Student: The target is a DUF2187 domain-containing protein from Brevibacillus.

Target sequence: MDIFYNTNFKERNGQITECEVQKFEHGVKTQSVTLKVGTICKMETSKRAESESQFREGTIEEFIRDNIGNPMWAAIRFFDTNRVMRVELITLI

Starting minibinder: MKFYGDDFLSKLSKNEKYVDVWYMDGKYAIKARVSKTGTITFSDDYTGKVIKTVKKKDNENFEDVILRELVRRNI

Computed backbone of the complex, before any changes:
Amino acid sequence: MDIFYNTNFKERNGQITECEVQKFEHGVKTQSVTLKVGTICKMETSKRAESESQFREGTIEEFIRDNIGNPMWAAIRFFDTNRVMRVELITLI
Amino acid sequence: MKFYGDDFLSKLSKNEKYVDVWYMDGKYAIKARVSKTGTITFSDDYTGKVIKTVKKKDNENFEDVILRELVRRNI
């Protein structure tokens, strides 16, 4: 058996304001994180296979749905570039 | 229901020939360049190397095409 992810969310006026991302391993919830608009996220980034891992930080500005309406990405504005990047929610756990 | 297309359209001015959208695919930063002609070019944002280019069909939404290509995890 296996790993799957679940997302719960709250919304206001059709906009998602908060997501809870849950990871399940063999049917048991092993990890959970709650993300909101305004949350500061830190994530690993890598330049090359042999480069040391680096980190960048940014603020969640919105959550983006997939075709069926479930939250899939956080739109994060990164401090280093002031550029909005879409980050898959399951990678933020 | 349309989730991504309106966002791209609202950001594209009359003078712009393309819009860039950035994605973090795991540790890697990916730039998707969406042209007015429907060409979508994926490149590694760190190296600048083009990974692949696809063409959106007229009846497809740009973001649906991008999602499809990223979900495969083989770019």

All structures and binding effects here are computed predictions, not measurements. What does the first trial, D64E in the binder's helix, do?

Tutor: Predicted binding is improved, so this variant becomes the parent, the design that further mutations build on. D64 only grazes target N67, and E64 has no lasting contact. Binder Y4 gains packing against target I68 and G69, which may help, but the mutated residue's own contacts don't explain the gain.

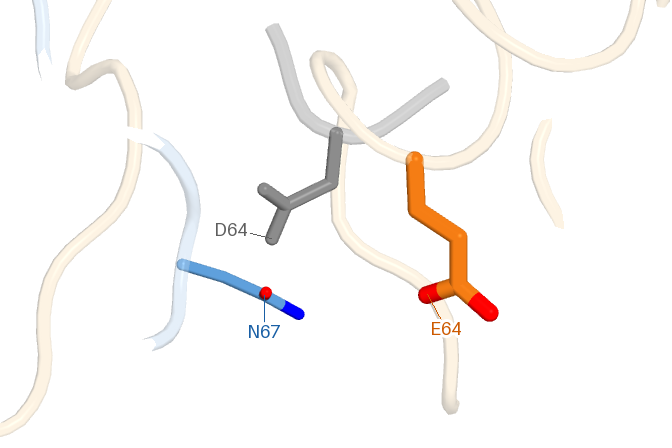
D64E near target N67, with the old side chain in gray, the new one in orange and the target in blue. Here and below, any dashes link polar atoms that lie close in one sampled model; the text goes by what most predictions agree on, which may be fewer bonds.

Student: What about F8E, in a loop?

Tutor: The modelled interaction gets weaker. F8 rests against target R86, and E8 forms a salt bridge there instead. However, binder D6 loses its own bridge to that arginine and binder Y4 leaves target I68, so the new charge may merely displace an existing partner.

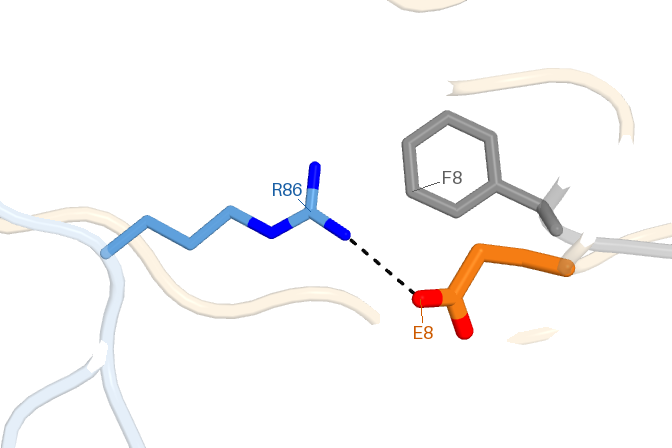
F8E beside target R86.

Student: And F8W?

Tutor: It is predicted to bind far more weakly, and no reliable bound structure emerges. Tryptophan is still aromatic, but perhaps too large for the place F8 occupies by target R86.

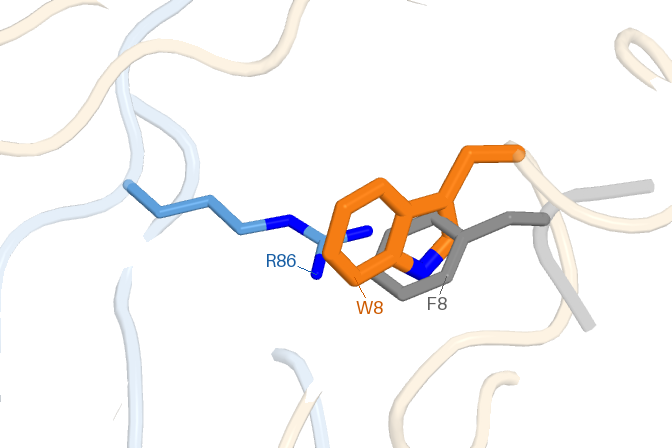
F8W beside target R86.

Student: How does D45Y, in another loop, fare?

Tutor: Predicted binding is sharply reduced. D45 forms a salt bridge with target R83, which neutral tyrosine cannot replace. That is a plausible cause, though the variant's placement is too uncertain to show new contacts.

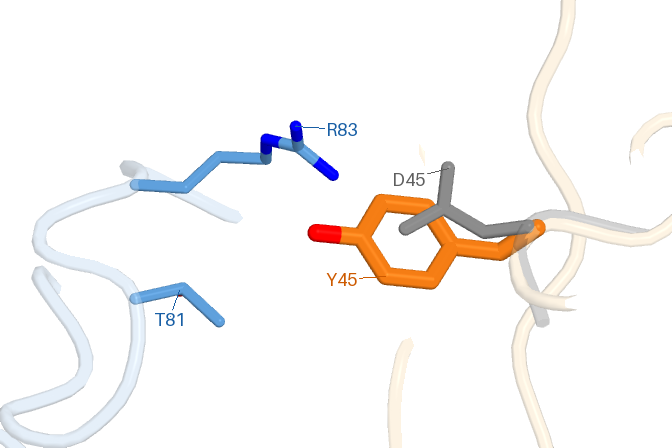
D45Y laid onto the parent's pose, with target T81 and R83.

Student: What happens with M24H in the first strand and A29N in the second?

Tutor: The modelled interaction gets much weaker, with no trustworthy arrangement of the complex. M24 nestles among target T45, F78, M85 and V87, while A29 brushes target M85. Polar side chains probably suit this largely hydrophobic patch poorly, but neither mutation can be blamed alone.

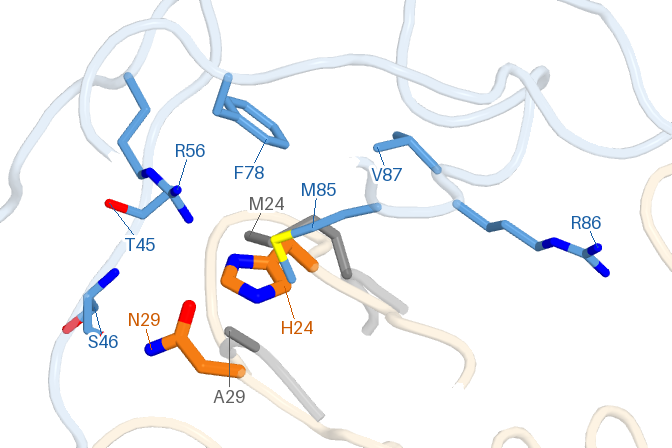
M24H and A29N laid onto the parent's pose, with target residues including F78, M85 and V87.

Student: And the loop mutation Y46D together with L67Y in the helix?

Tutor: This variant is predicted to bind more tightly, and both mutations join the parent. Y46 lies against target K47, whereas D46 makes a salt bridge with target R48. Y67 keeps the leucine's contacts with target M72 and W73, and binder A29 settles against target M85. The new charge pair could explain the gain, though the trial doesn't separate the two mutations.

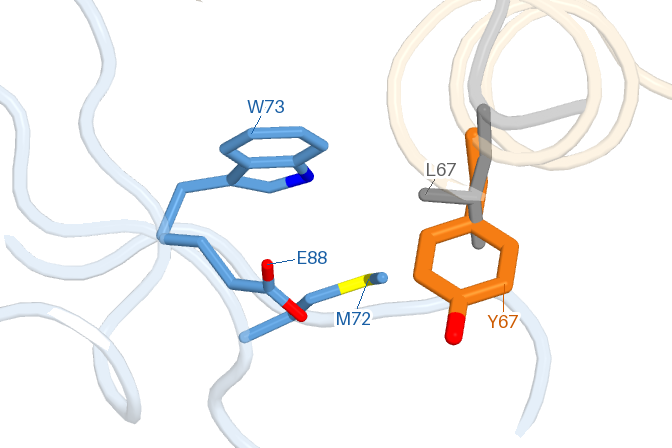
L67Y with target M72, W73 and E88.

Student: What does W22E do in the first strand?

Tutor: Predicted binding is reduced. W22 lies across target R83 and M85, with a backbone hydrogen bond to target R86. E22 keeps the latter two contacts and forms a salt bridge with R83, while binder A29 loses M85. The bridge may not repay the cost of partly burying a charge.

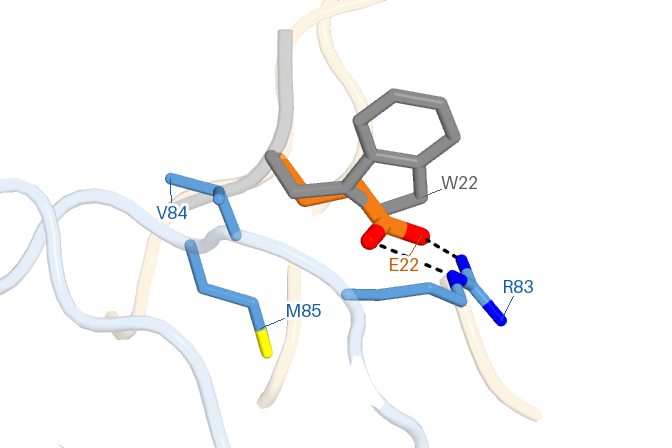
W22E with target R83, V84 and M85.

Student: And next door, Y23Q?

Tutor: It is predicted to bind much more weakly, and the binder cannot be placed with confidence. Y23 packs against target W73 and R86 and hydrogen-bonds to that arginine. Glutamine can make hydrogen bonds but lacks the flat ring that probably suits both partners.

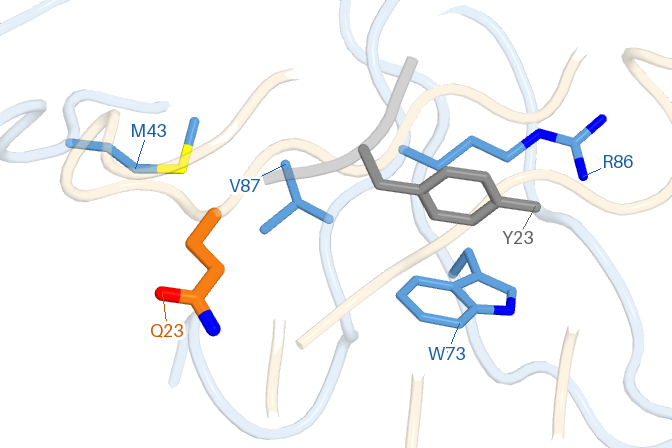
Y23Q laid onto the parent's pose, with target M43, W73, R86 and V87.

Student: How about Y23M?

Tutor: Predicted binding is again greatly reduced, without a dependable structure. A flexible hydrophobic chain appears to be no substitute for tyrosine's ring and hydroxyl against target W73 and R86.

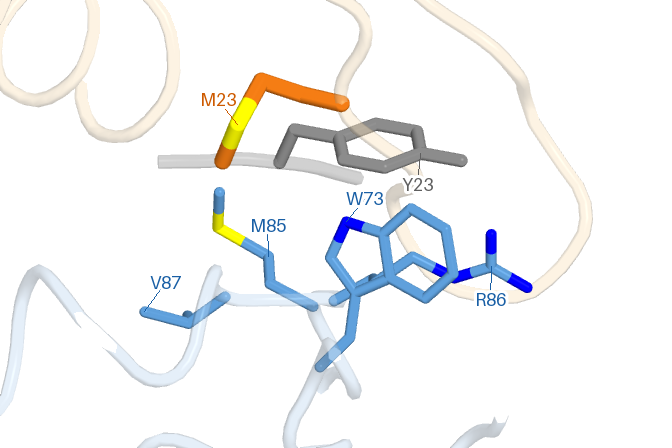
Y23M with target W73, M85, R86 and V87.

Student: What comes of D45W?

Tutor: The modelled interaction gets far weaker, leaving the binding geometry unresolved. Like tyrosine, tryptophan removes the charge that pairs with target R83 and adds bulk. Either effect could be responsible.

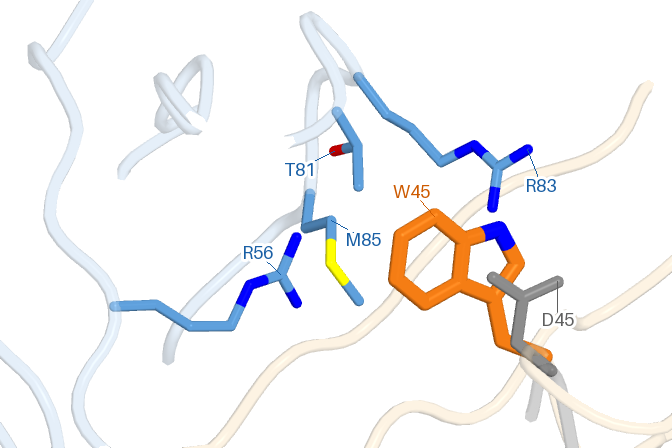
D45W laid onto the parent's pose, with target R56, T81, R83 and M85.

Student: And D25I, in the first strand?

Tutor: The modelled interaction gets stronger, and D25I is carried forward. D25 has no stable partner, whereas I25 packs against target W73, plausibly turning an idle charge into useful hydrophobic contact. Binder K27 also gains a backbone hydrogen bond to target S46, although binder A29 loses its packing on target M85.

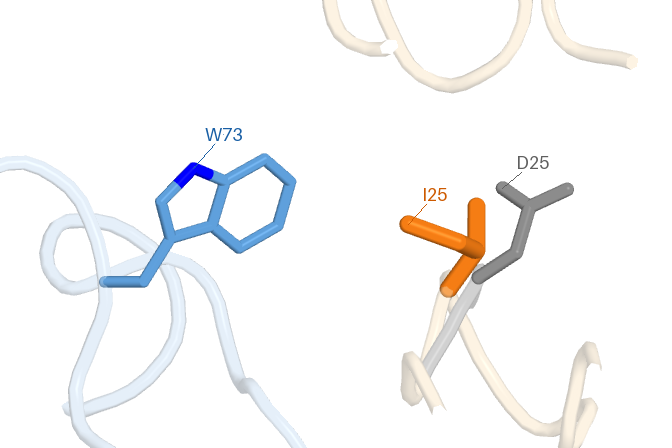
D25I beside target W73.

Student: What about W22Y combined with the loop mutation K27D?

Tutor: Predicted binding is essentially unchanged, so the parent stays. Y22 retains the tryptophan's contacts. D27 gives up the lysine's salt bridge with target E44, but still touches target T45 and hydrogen-bonds to target S46. Binder V71 also loses contact with target E88. The bridge seems dispensable here, unless the mutations offset each other.

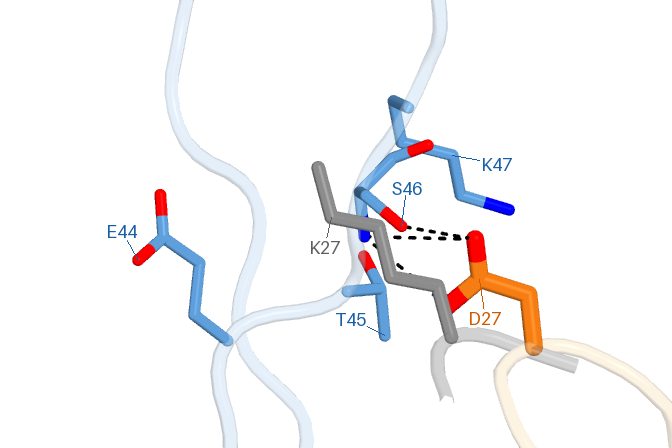
K27D with target E44, T45, S46 and K47.

Student: How does Y23L do with I30L, in the second strand?

Tutor: The pair is predicted to bind far more weakly. L23 still meets target W73 and R86 but lacks the hydrogen bond, and L30 skims target M85 where I30 has no regular contact. Hydrogen bonds to target N67 from binder Y4 and N61 vanish, while one from binder E64 appears. The other Y23 variants point to the missing tyrosine, though I30L may contribute.

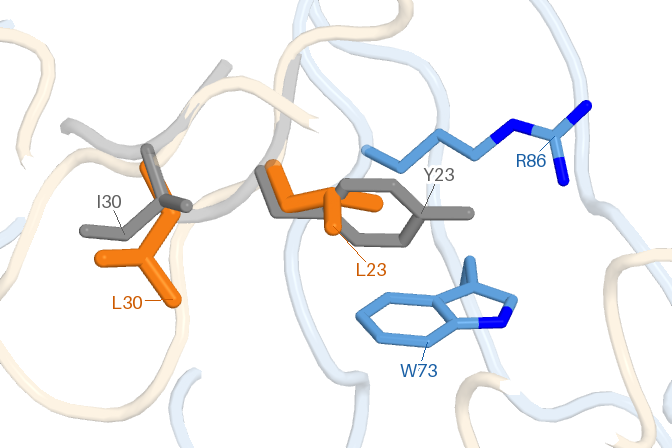
Y23L and I30L with target W73 and R86.

Student: And W22Q?

Tutor: The modelled interaction stays about the same, and the parent is retained. Q22 loses the packing on target R83 but keeps target M85 and the backbone bond to target R86, while binder E64 gains a hydrogen bond to target N67. A ring seems optional here, suggesting that W22E suffers from its charge.

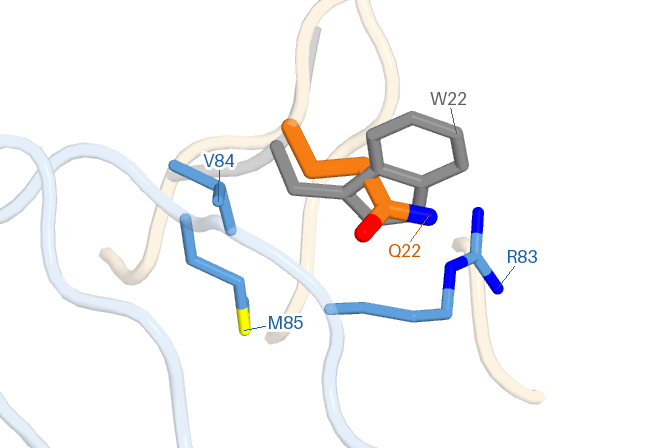
W22Q with target R83, V84 and M85.

Student: What about M24W with E63Q, in the helix?

Tutor: Predicted binding is reduced. W24 keeps the methionine's contacts with target R56, F78, M85 and V87 and adds target M43 and T45. Q63 trades packing on target D66 and N67 for a hydrogen bond to the backbone of target R65. Touching more residues need not mean fitting better, but either mutation could be the cause.

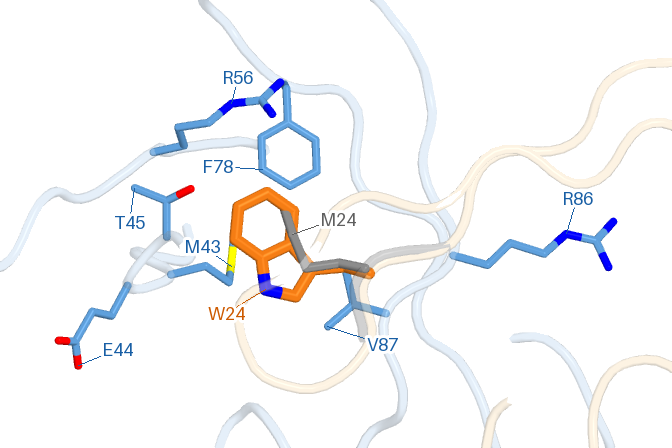
M24W with target residues including M43, T45, F78 and V87.

Student: What does F8N do?

Tutor: The modelled interaction gets much weaker. Both F8 in this parent and N8 make only glancing contact with target R86. Yet binder E63 replaces D6 as that arginine's salt-bridge partner, and binder Y4 and N61 lose hydrogen bonds to target N67. Taken with F8E and F8W, this suggests that phenylalanine holds the binder's loop in shape.

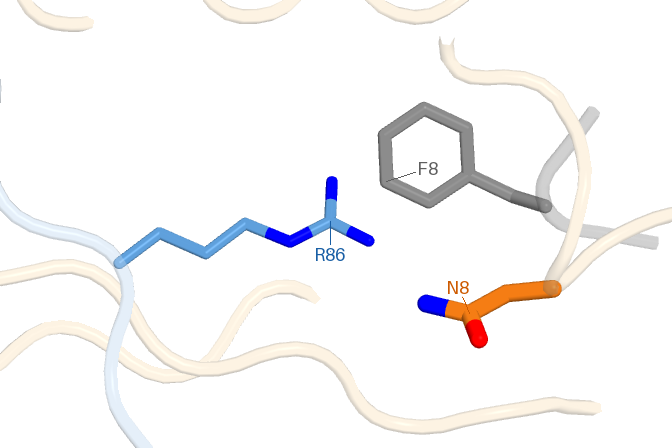
F8N beside target R86.

Student: And D6F, in the same loop?

Tutor: It is predicted to bind more weakly. The salt bridge from D6 to target R86 disappears, and F6 finds no lasting partner. Binder Y4 also loses target N67 and I68, so the aspartate may help anchor the loop.

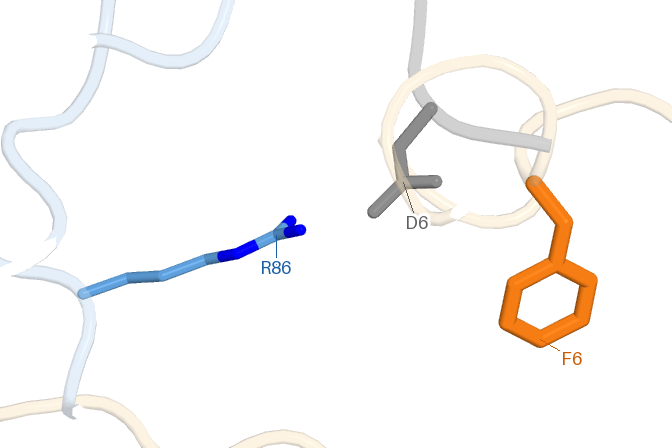
D6F beside target R86.

Student: Which design comes out best overall?

Tutor: The one carrying D25I, Y46D, D64E and L67Y, which is predicted to bind far more tightly than the start, with a confidently modelled interface.

Its sequence: MKFYGDDFLSKLSKNEKYVDVWYMIGKYAIKARVSKTGTITFSDDDTGKVIKTVKKKDNENFEEVIYRELVRRNI

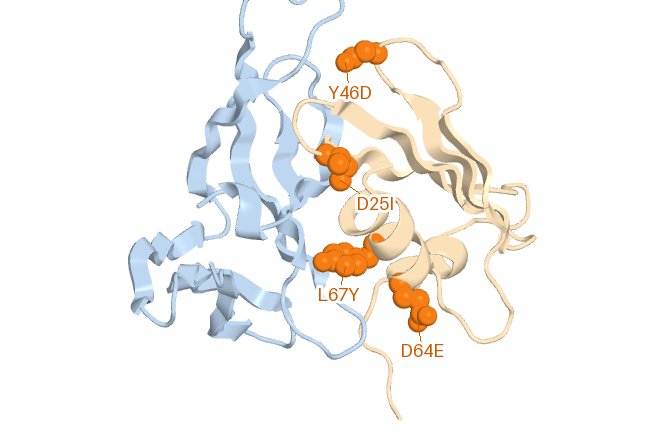
The final complex, with the target in pale blue, the binder in pale orange and side chains that differ from the start as orange spheres.

Student: So what does this target want from a binder?

Tutor: The predictions favor a strand whose positions 22 and 24 make backbone hydrogen bonds with target R86. Along it, they prefer tyrosine at 23 against target W73 and R86, and hydrophobic isoleucine at 25 on W73. Methionine at 24 appears to suit target F78, M85 and V87, though it is only varied in paired mutations. Around the strand, they favor aspartates at binder positions 6 and 45 for target R86 and R83, phenylalanine at 8, glutamate at 64, and D46 together with Y67.

Binder position 22 accepts glutamine, or tyrosine alongside K27D. The predictions disfavor replacing binder Y23 or F8, putting aromatic rings in place of binder D6 or D45, and adding glutamate at 8 or 22, even though it forms a salt bridge there.